User: What surface does this minibinder cover on phosphoserine phosphatase from Halobacteria?

Target: MTLVAFDFDGTLAESEMLDRIAARAGVGDEVAAITERAMRGELSYADSLRERAQLVAGLPESAAAAVYDGVRLRDGAGDLVAKLRDGGVRVVVLTGGFKPGVAAAFDAAGVAADGVVGNRLVAADGELTGAVEGPLVEGTKDDALRDACEAAGTTPAAAVAVGDGANDVPMLDAAGTAIGVDPKPGVDAHCDHTVSSMDALGRVLDDHGIA

Starting binder: MDYYYYYLGNMTPEEYQEYMLEYFKHKAKRRGSSRSLEELEEQAKAAAAKYARRLRRLRRRRR

Predicted starting complex, target first:
Amino acid sequence: MTLVAFDFDGTLAESEMLDRIAARAGVGDEVAAITERAMRGELSYADSLRERAQLVAGLPESAAAAVYDGVRLRDGAGDLVAKLRDGGVRVVVLTGGFKPGVAAAFDAAGVAADGVVGNRLVAADGELTGAVEGPLVEGTKDDALRDACEAAGTTPAAAVAVGDGANDVPMLDAAGTAIGVDPKPGVDAHCDHTVSSMDALGRVLDDHGIA
Amino acid sequence: MDYYYYYLGNMTPEEYQEYMLEYFKHKAKRRGSSRSLEELEEQAKAAAAKYARRLRRLRRRRR
């Protein structure tokens, strides 16, 4: 069983959901400042995500839902996922981003992944609380990849990981084949291949005999 | 011990091996794993070898 694990934000989708939510909440600059601290090594990924989520506390749930409903897959991503699954490849999404936005993007494209591991922004009384919950707040994508491979009866050494960001490095390192999609600085050192489109990604996967 | 953005791509393979050993030790402790130090060292060495290969390939493409 061949398994391909995809990051979502910046990989299957062009935008970052939390950045769009922060813009709706009027805290884009504050969120950017937290990201800069994390890039300087002053915050772990989990602490960065929690601090950014706190900044959107109080945003109406309907405003967050509107952001999720606007999430779309990258050009060619839906066709690629469909092609992989038609070829018997197990496709999973491993994301620090939010499951409602992932679901909306796949629904709009008319395709499905075999599994989605992701987080959620917590809402109560019609508003975001500022809390974030899920398996990839404290959890890391190497462990999520390993769990997905075990469930599929395969191993990370036989799997492909596809991503763009620093939080993808654990799964890029663990996978037998690592592919970066417009990877951020420093992430390309953890990739076997880098591409800038879903068409190019498809060709790399074809070259590896995948789907 | 989580990944921090500013160290990505700037480490030597030897520095990366040391970093990954601490990473794997931390994860084993959090999970209550009985994995031996020798197993964790082998895991870190494998990660560093993979990193070294990828880093050499990346540098050739820049030339």
């Amino acid at each position: 069983m061949t398994l391909v694990a995809f990051d979502f934000d910046g990989t299957l989708a062009e935008s970052e959901m939390l950045d769009r939510i922060a813009a709706r909440a009027g805290v884009g600059d504050e969120v950017a400042a937290i990201t800069e601290r994390a890039m300087r090594g002053e915050l772990s990924y989990a602490d960065s995500l929690r601090e950014r989520a706190q900044l959107v506390a109080g945003l109406p749930e309907s405003a967050a839902a509107a952001v999720y409903d606007g999430v779309r897959l990258r050009d060619g991503a839906g066709d690629l996922v469909a092609k992989l699954r038609d070829g018997g490849v197990r496709v999973v999404v491993l994301t620090g981003g939010f499951k409602p936005g992932v679901a909306a993007a796949f629904d709009a494209a008319g395709v499905a992944a075999d599994g989605v591991v992701g987080n959620r922004l917590v809402a109560a009384d019609g508003e975001l609380t500022g809390a974030v919950e899920g398996p990839l707040v404290e959890g890391t994508k190497d462990d999520a990849l390993r769990d997905a491979c075990e469930a599929a009866g395969t191993t990370p050494a036989a799997a492909v990981a596809v991503g763009d960001g620093a939080n993808d490095v654990p799964m890029l390192d663990a996978a037998g084949t690592a592919i970066g999609v417009d990877p951020k600085p420093g992430v390309d050192a953890h990739c076997d291949h880098t591409v800038s489109s879903m068409d190019a990604l498809g060709r790399v996967l074809d070259d590896h005999g995948i789907a | 011990m989580d990944y921090y953005y500013y160290y990505l791509g700037n480490m030597t393979p030897e520095e990366y091996q040391e970093y990954m050993l601490e990473y794997f030790k931390h994860k084993a402790k959090r999970r209550g794993s009985s994995r031996s130090l020798e197993e964790l060292e082998e895991q870190a060495k494998a990660a560093a070898a993979k990193y070294a290969r990828r880093l050499r390939r990346l540098r050739r493409r820049r030339r």

Reply: It covers an acidic stretch of the target from E138 to D143, a nonpolar patch at A166, V169 and P170, and the region around D173 and H190. The binder has two helices and an N-terminal loop, which also reaches target residues M39 to S44. Every structure and binding effect discussed here is predicted by a model rather than measured.

User: What does Y3->L do in the binder's loop?

Reply: Predicted binding is essentially unchanged. Leucine still touches target V169 but gives up tyrosine's contact with P170 and hydrogen bond to D173, suggesting that these are dispensable. The starting sequence remains the working design.

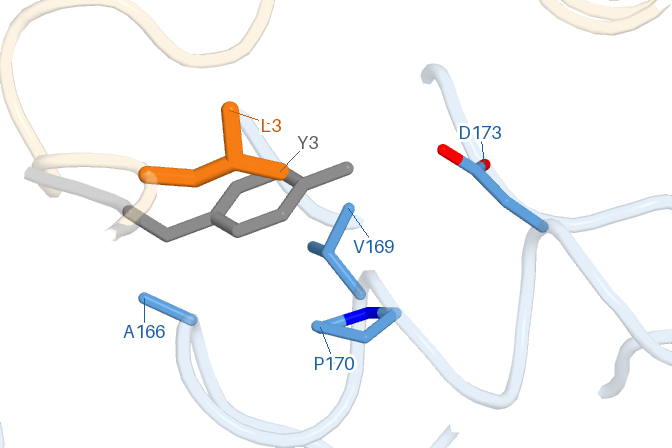
Binder Y3->L near target V169, P170 and D173, with the old side chain gray, the new one orange and target residues blue. Each close-up shows one of several predicted models, with close polar atoms joined by dashes; the discussion ignores those that don't recur across predictions.

User: And R54->L, in the second helix?

Reply: Predicted binding is sharply reduced. Arginine forms salt bridges with target D173 and D192 and hydrogen bonds to the L172 and H190 backbones. Leucine can do neither, which probably explains why the mutant cannot be placed reliably.

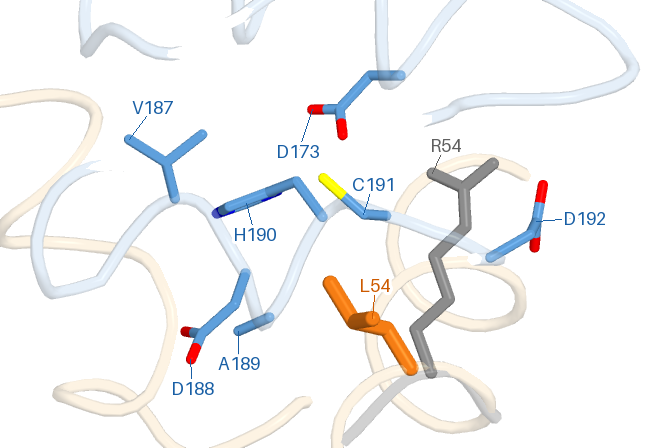
Binder R54->L, overlaid on the earlier pose near target D173, H190 and D192.

User: What about Y16->T with Y23->K, in the first helix?

Reply: The pair is computed to be very unfavorable, leaving the binder's position uncertain. Binder Y16 hydrogen-bonds to target D173 and rests against H190, while binder Y23 hydrogen-bonds to target T140 and D142. Losing either ring and its hydroxyl could be responsible.

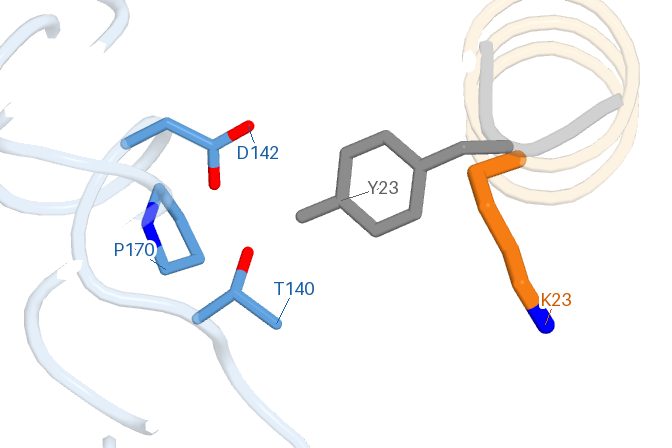
Binder Y23->K, overlaid on the earlier pose near target T140, D142 and P170.

User: How do Y16->F, M20->S and R54->H fare together?

Reply: Predicted binding is greatly reduced, and no dependable arrangement emerges. Phenylalanine lacks the hydroxyl that bonds to target D173, and histidine is shorter than arginine and mostly neutral. Binder M20 only grazes target D173, but the three effects cannot be separated.

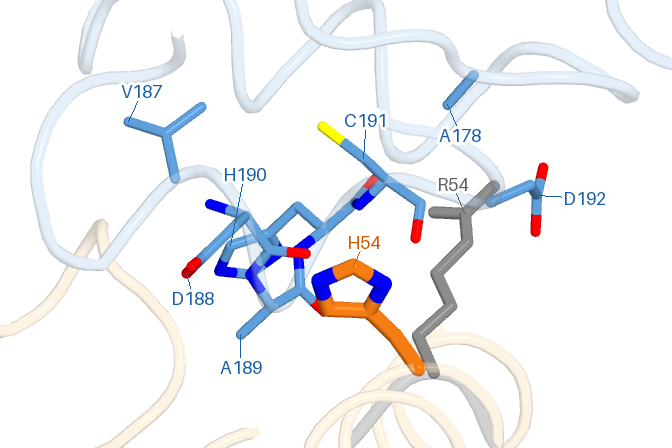
Binder R54->H, overlaid on the earlier pose near target H190, C191 and D192.

User: Suppose the binder takes Y3->R and L55->R?

Reply: That is computed to be unfavorable. Binder residue 3 moves from target V169, P170 and D173 to G41 and E42, while binder Y4 loses its packing against target G41, L43 and S44. The loop rearrangement may be the cost, although binder residue 55, which skims target A189 either way, could contribute.

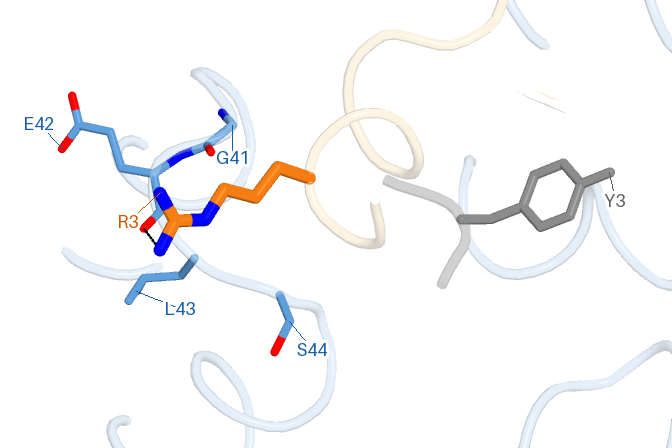
Binder Y3->R near target G41 to S44, with the old binder overlaid on the new pose.

User: What happens with L55->Q and L58->T in the second helix?

Reply: Predicted binding is reduced. Threonine keeps leucine's contacts with target D188 and A189 and adds a hydrogen bond to the D188 backbone, while glutamine hardly reaches A189. Binder R54 trades its salt bridge with target D173 for other contacts. These mixed changes give no clear cause.

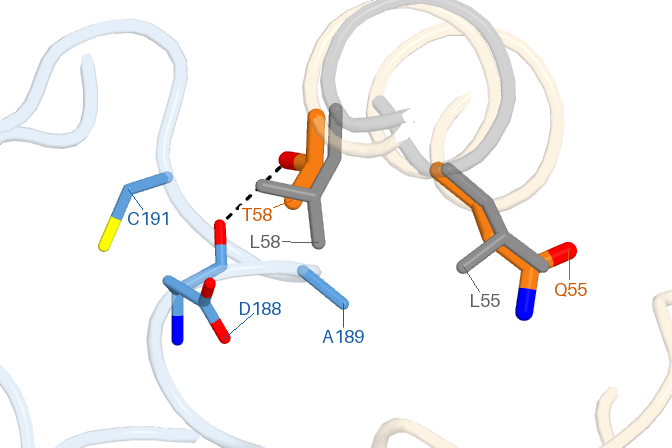
Binder L58->T and L55->Q beside target D188, A189 and C191.

User: And H26->N in the first helix?

Reply: This leaves predicted binding about the same. Neither side chain steadily contacts the target, and a few shifts in the binder's loop contacts have no evident net effect. The working design is still the starting sequence.

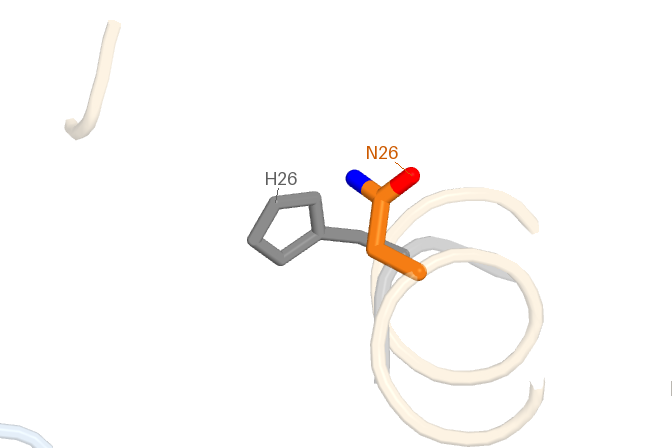
Binder H26->N, with no target residue near enough to draw.

User: What does R54->M do?

Reply: It is computed to be strongly unfavorable, with no trustworthy placement. Methionine is long and flexible but cannot replace arginine's salt bridges to target D173 and D192 or its backbone hydrogen bonds. Alongside the leucine and histidine mutants, this suggests the site needs a charged, hydrogen-bonding tip as well as reach.

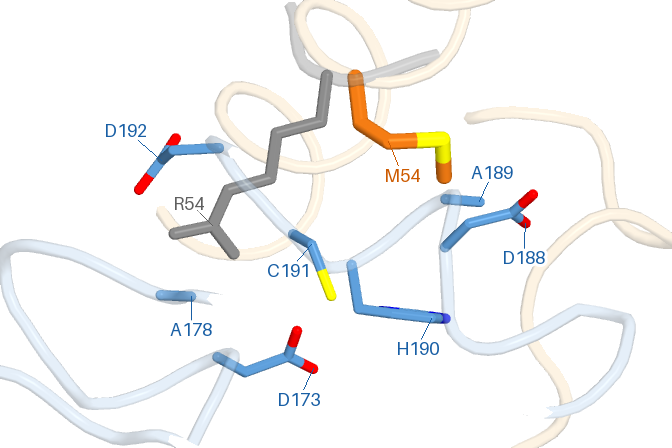
Binder R54->M, overlaid on the earlier pose near target D173, H190 and D192.

User: How about Y5->R with L58->A?

Reply: Predicted binding is roughly unchanged. Binder residue 5 leaves target A166 and only brushes G41, while alanine preserves leucine's contacts with target D188 and A189. New hydrogen bonds from binder R54 and R61 to the target backbone may offset the losses. Neither mutation is kept.

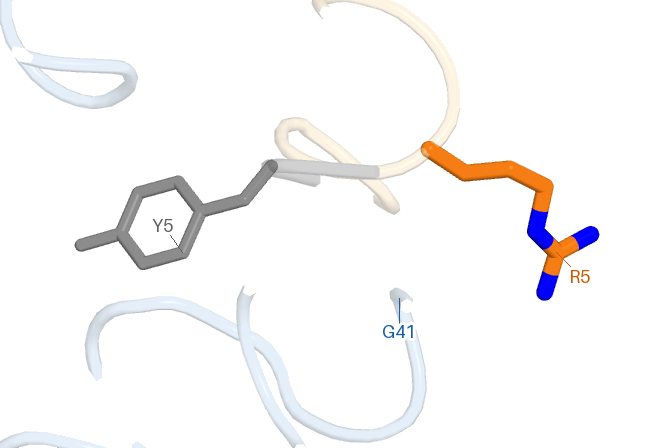
Binder Y5->R near target G41, with the old binder overlaid on the new pose.

User: What about Y5->F and Y7->N in the loop?

Reply: Predicted binding is improved, and this mutant becomes the working design. Tyrosine at position 5 lies against target A166, whereas phenylalanine settles on V169 and P170, a nonpolar surface that plausibly suits a ring without a hydroxyl. Binder residue 7 has no stable target contact in either form, but may contribute indirectly.

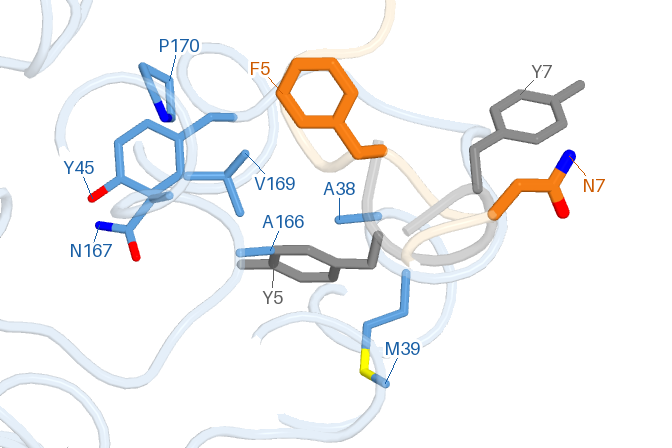
Binder Y5->F and Y7->N with target A166, V169 and P170.

User: And K27->E, R31->F and L58->A together?

Reply: They are computed to be highly unfavorable, and the mutant has no reliable pose. In the first helix, binder K27 forms salt bridges with target D142 and D143, and binder R31 with target D143. Putting glutamate beside these acids while removing both positive charges is the likely problem, though no mutation is isolated.

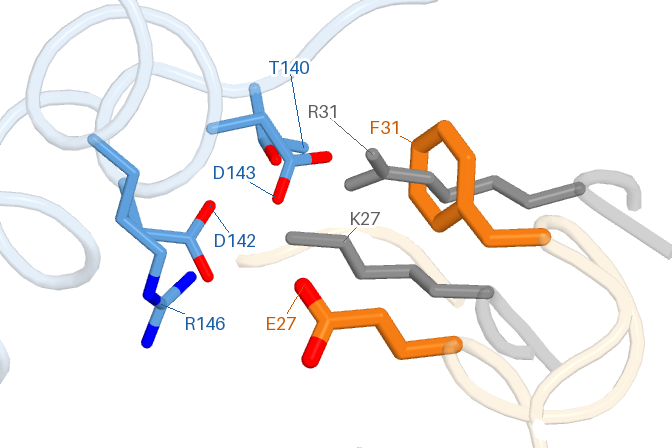
Binder K27->E and R31->F with target T140, D142, D143 and R146.

User: What follows from Y4->V with Y16->H?

Reply: Predicted binding is much reduced. Binder residue 4 meets the target only lightly in both the working design and the mutant. Histidine loses tyrosine's hydrogen bond to target D173 and its packing against H190, so shorter reach at binder position 16 seems the likelier cause.

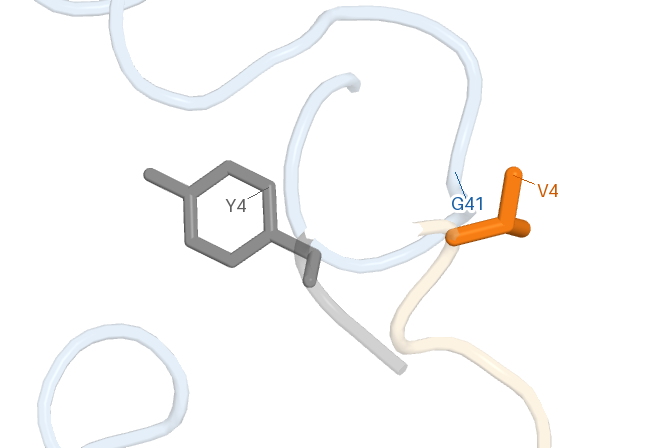
Binder Y4->V near target G41, with the old binder overlaid on the new pose.

User: How do Y3->N, Y4->I and K27->Q compare?

Reply: The combination is computed to be about neutral and is not carried forward. Asparagine gains a hydrogen bond to the target L43 backbone, and isoleucine meets target V169. Glutamine replaces lysine's salt bridges to target D142 and D143 with hydrogen bonds, so a neutral donor may suffice, unless the loop's gains mask a loss.

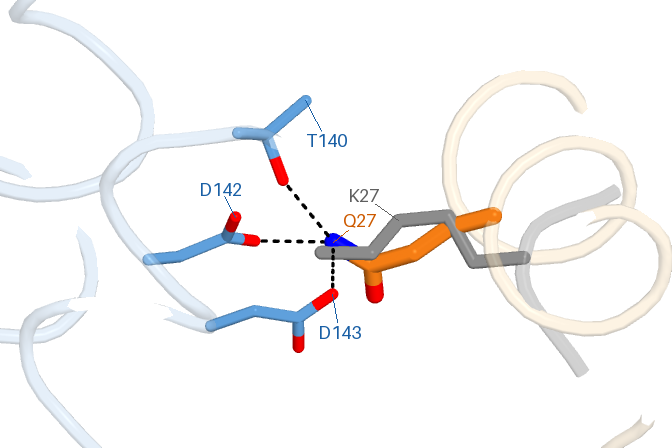
Binder K27->Q beside target T140, D142 and D143.

User: What does A47->V do in the second helix?

Reply: It is computed to be favorable and joins the working design. Alanine makes no lasting target contact, whereas valine reaches target D173. Its extra bulk probably fills a gap at the interface.

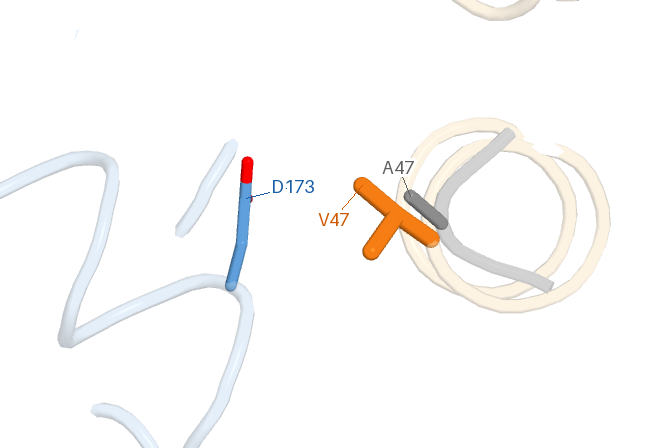
Binder A47->V beside target D173.

User: And L8->T, R31->K and L58->A?

Reply: Predicted binding is improved, so all three are kept. Binder residue 8 exchanges packing against target A166, V169 and G186 for a hydrogen bond to H190. Lysine retains the salt bridge to target D143, though near the like-charged R146, and alanine still contacts D188 and A189. The new hydrogen bond may help, but the credit belongs to the set.

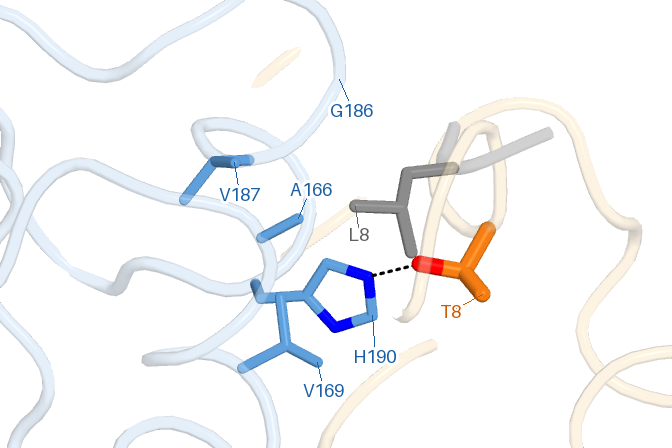
Binder L8->T with target A166, V169, G186 and H190.

User: Which design comes out best overall?

Reply: The one carrying Y5->F, Y7->N, L8->T, R31->K, A47->V and L58->A. Its predicted binding is greatly improved over the start, and its interface is modelled with confidence.

Final binder: MDYYFYNTGNMTPEEYQEYMLEYFKHKAKRKGSSRSLEELEEQAKAVAAKYARRLRRARRRRR

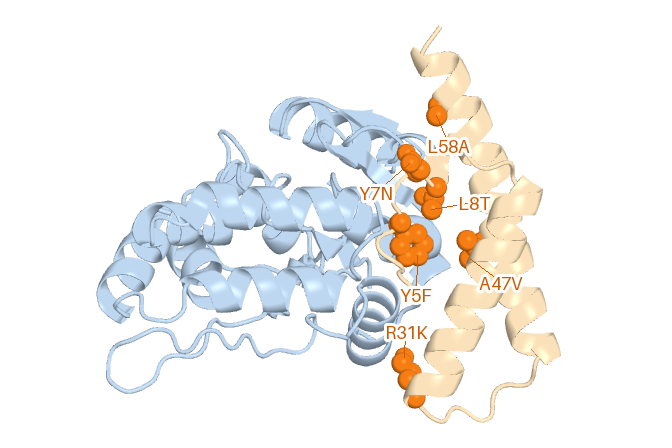
The final complex, with the target pale blue, the binder pale orange and side chains that differ from the start as orange spheres.

User: So what does this target want from a binder?

Reply: The predictions most clearly favor arginine at binder position 54, pairing with target D192 and nearby backbone, and valine over alanine at 47, against target D173. Evidence from combined mutations supports tyrosine at binder position 16 for target D173 and H190, tyrosine at 23 for target T140 and D142, and positive or hydrogen-donating side chains at 27 and 31 for the acidic stretch. In the binder's loop, the favored combinations place F5 on the nonpolar patch and T8 beside target H190.

Binder positions 3 and 26 tolerate some change, and alanine appears sufficient at 58. The predictions argue against replacing binder R54, shortening Y16 or removing its hydroxyl, and facing the target's aspartates with another negative charge.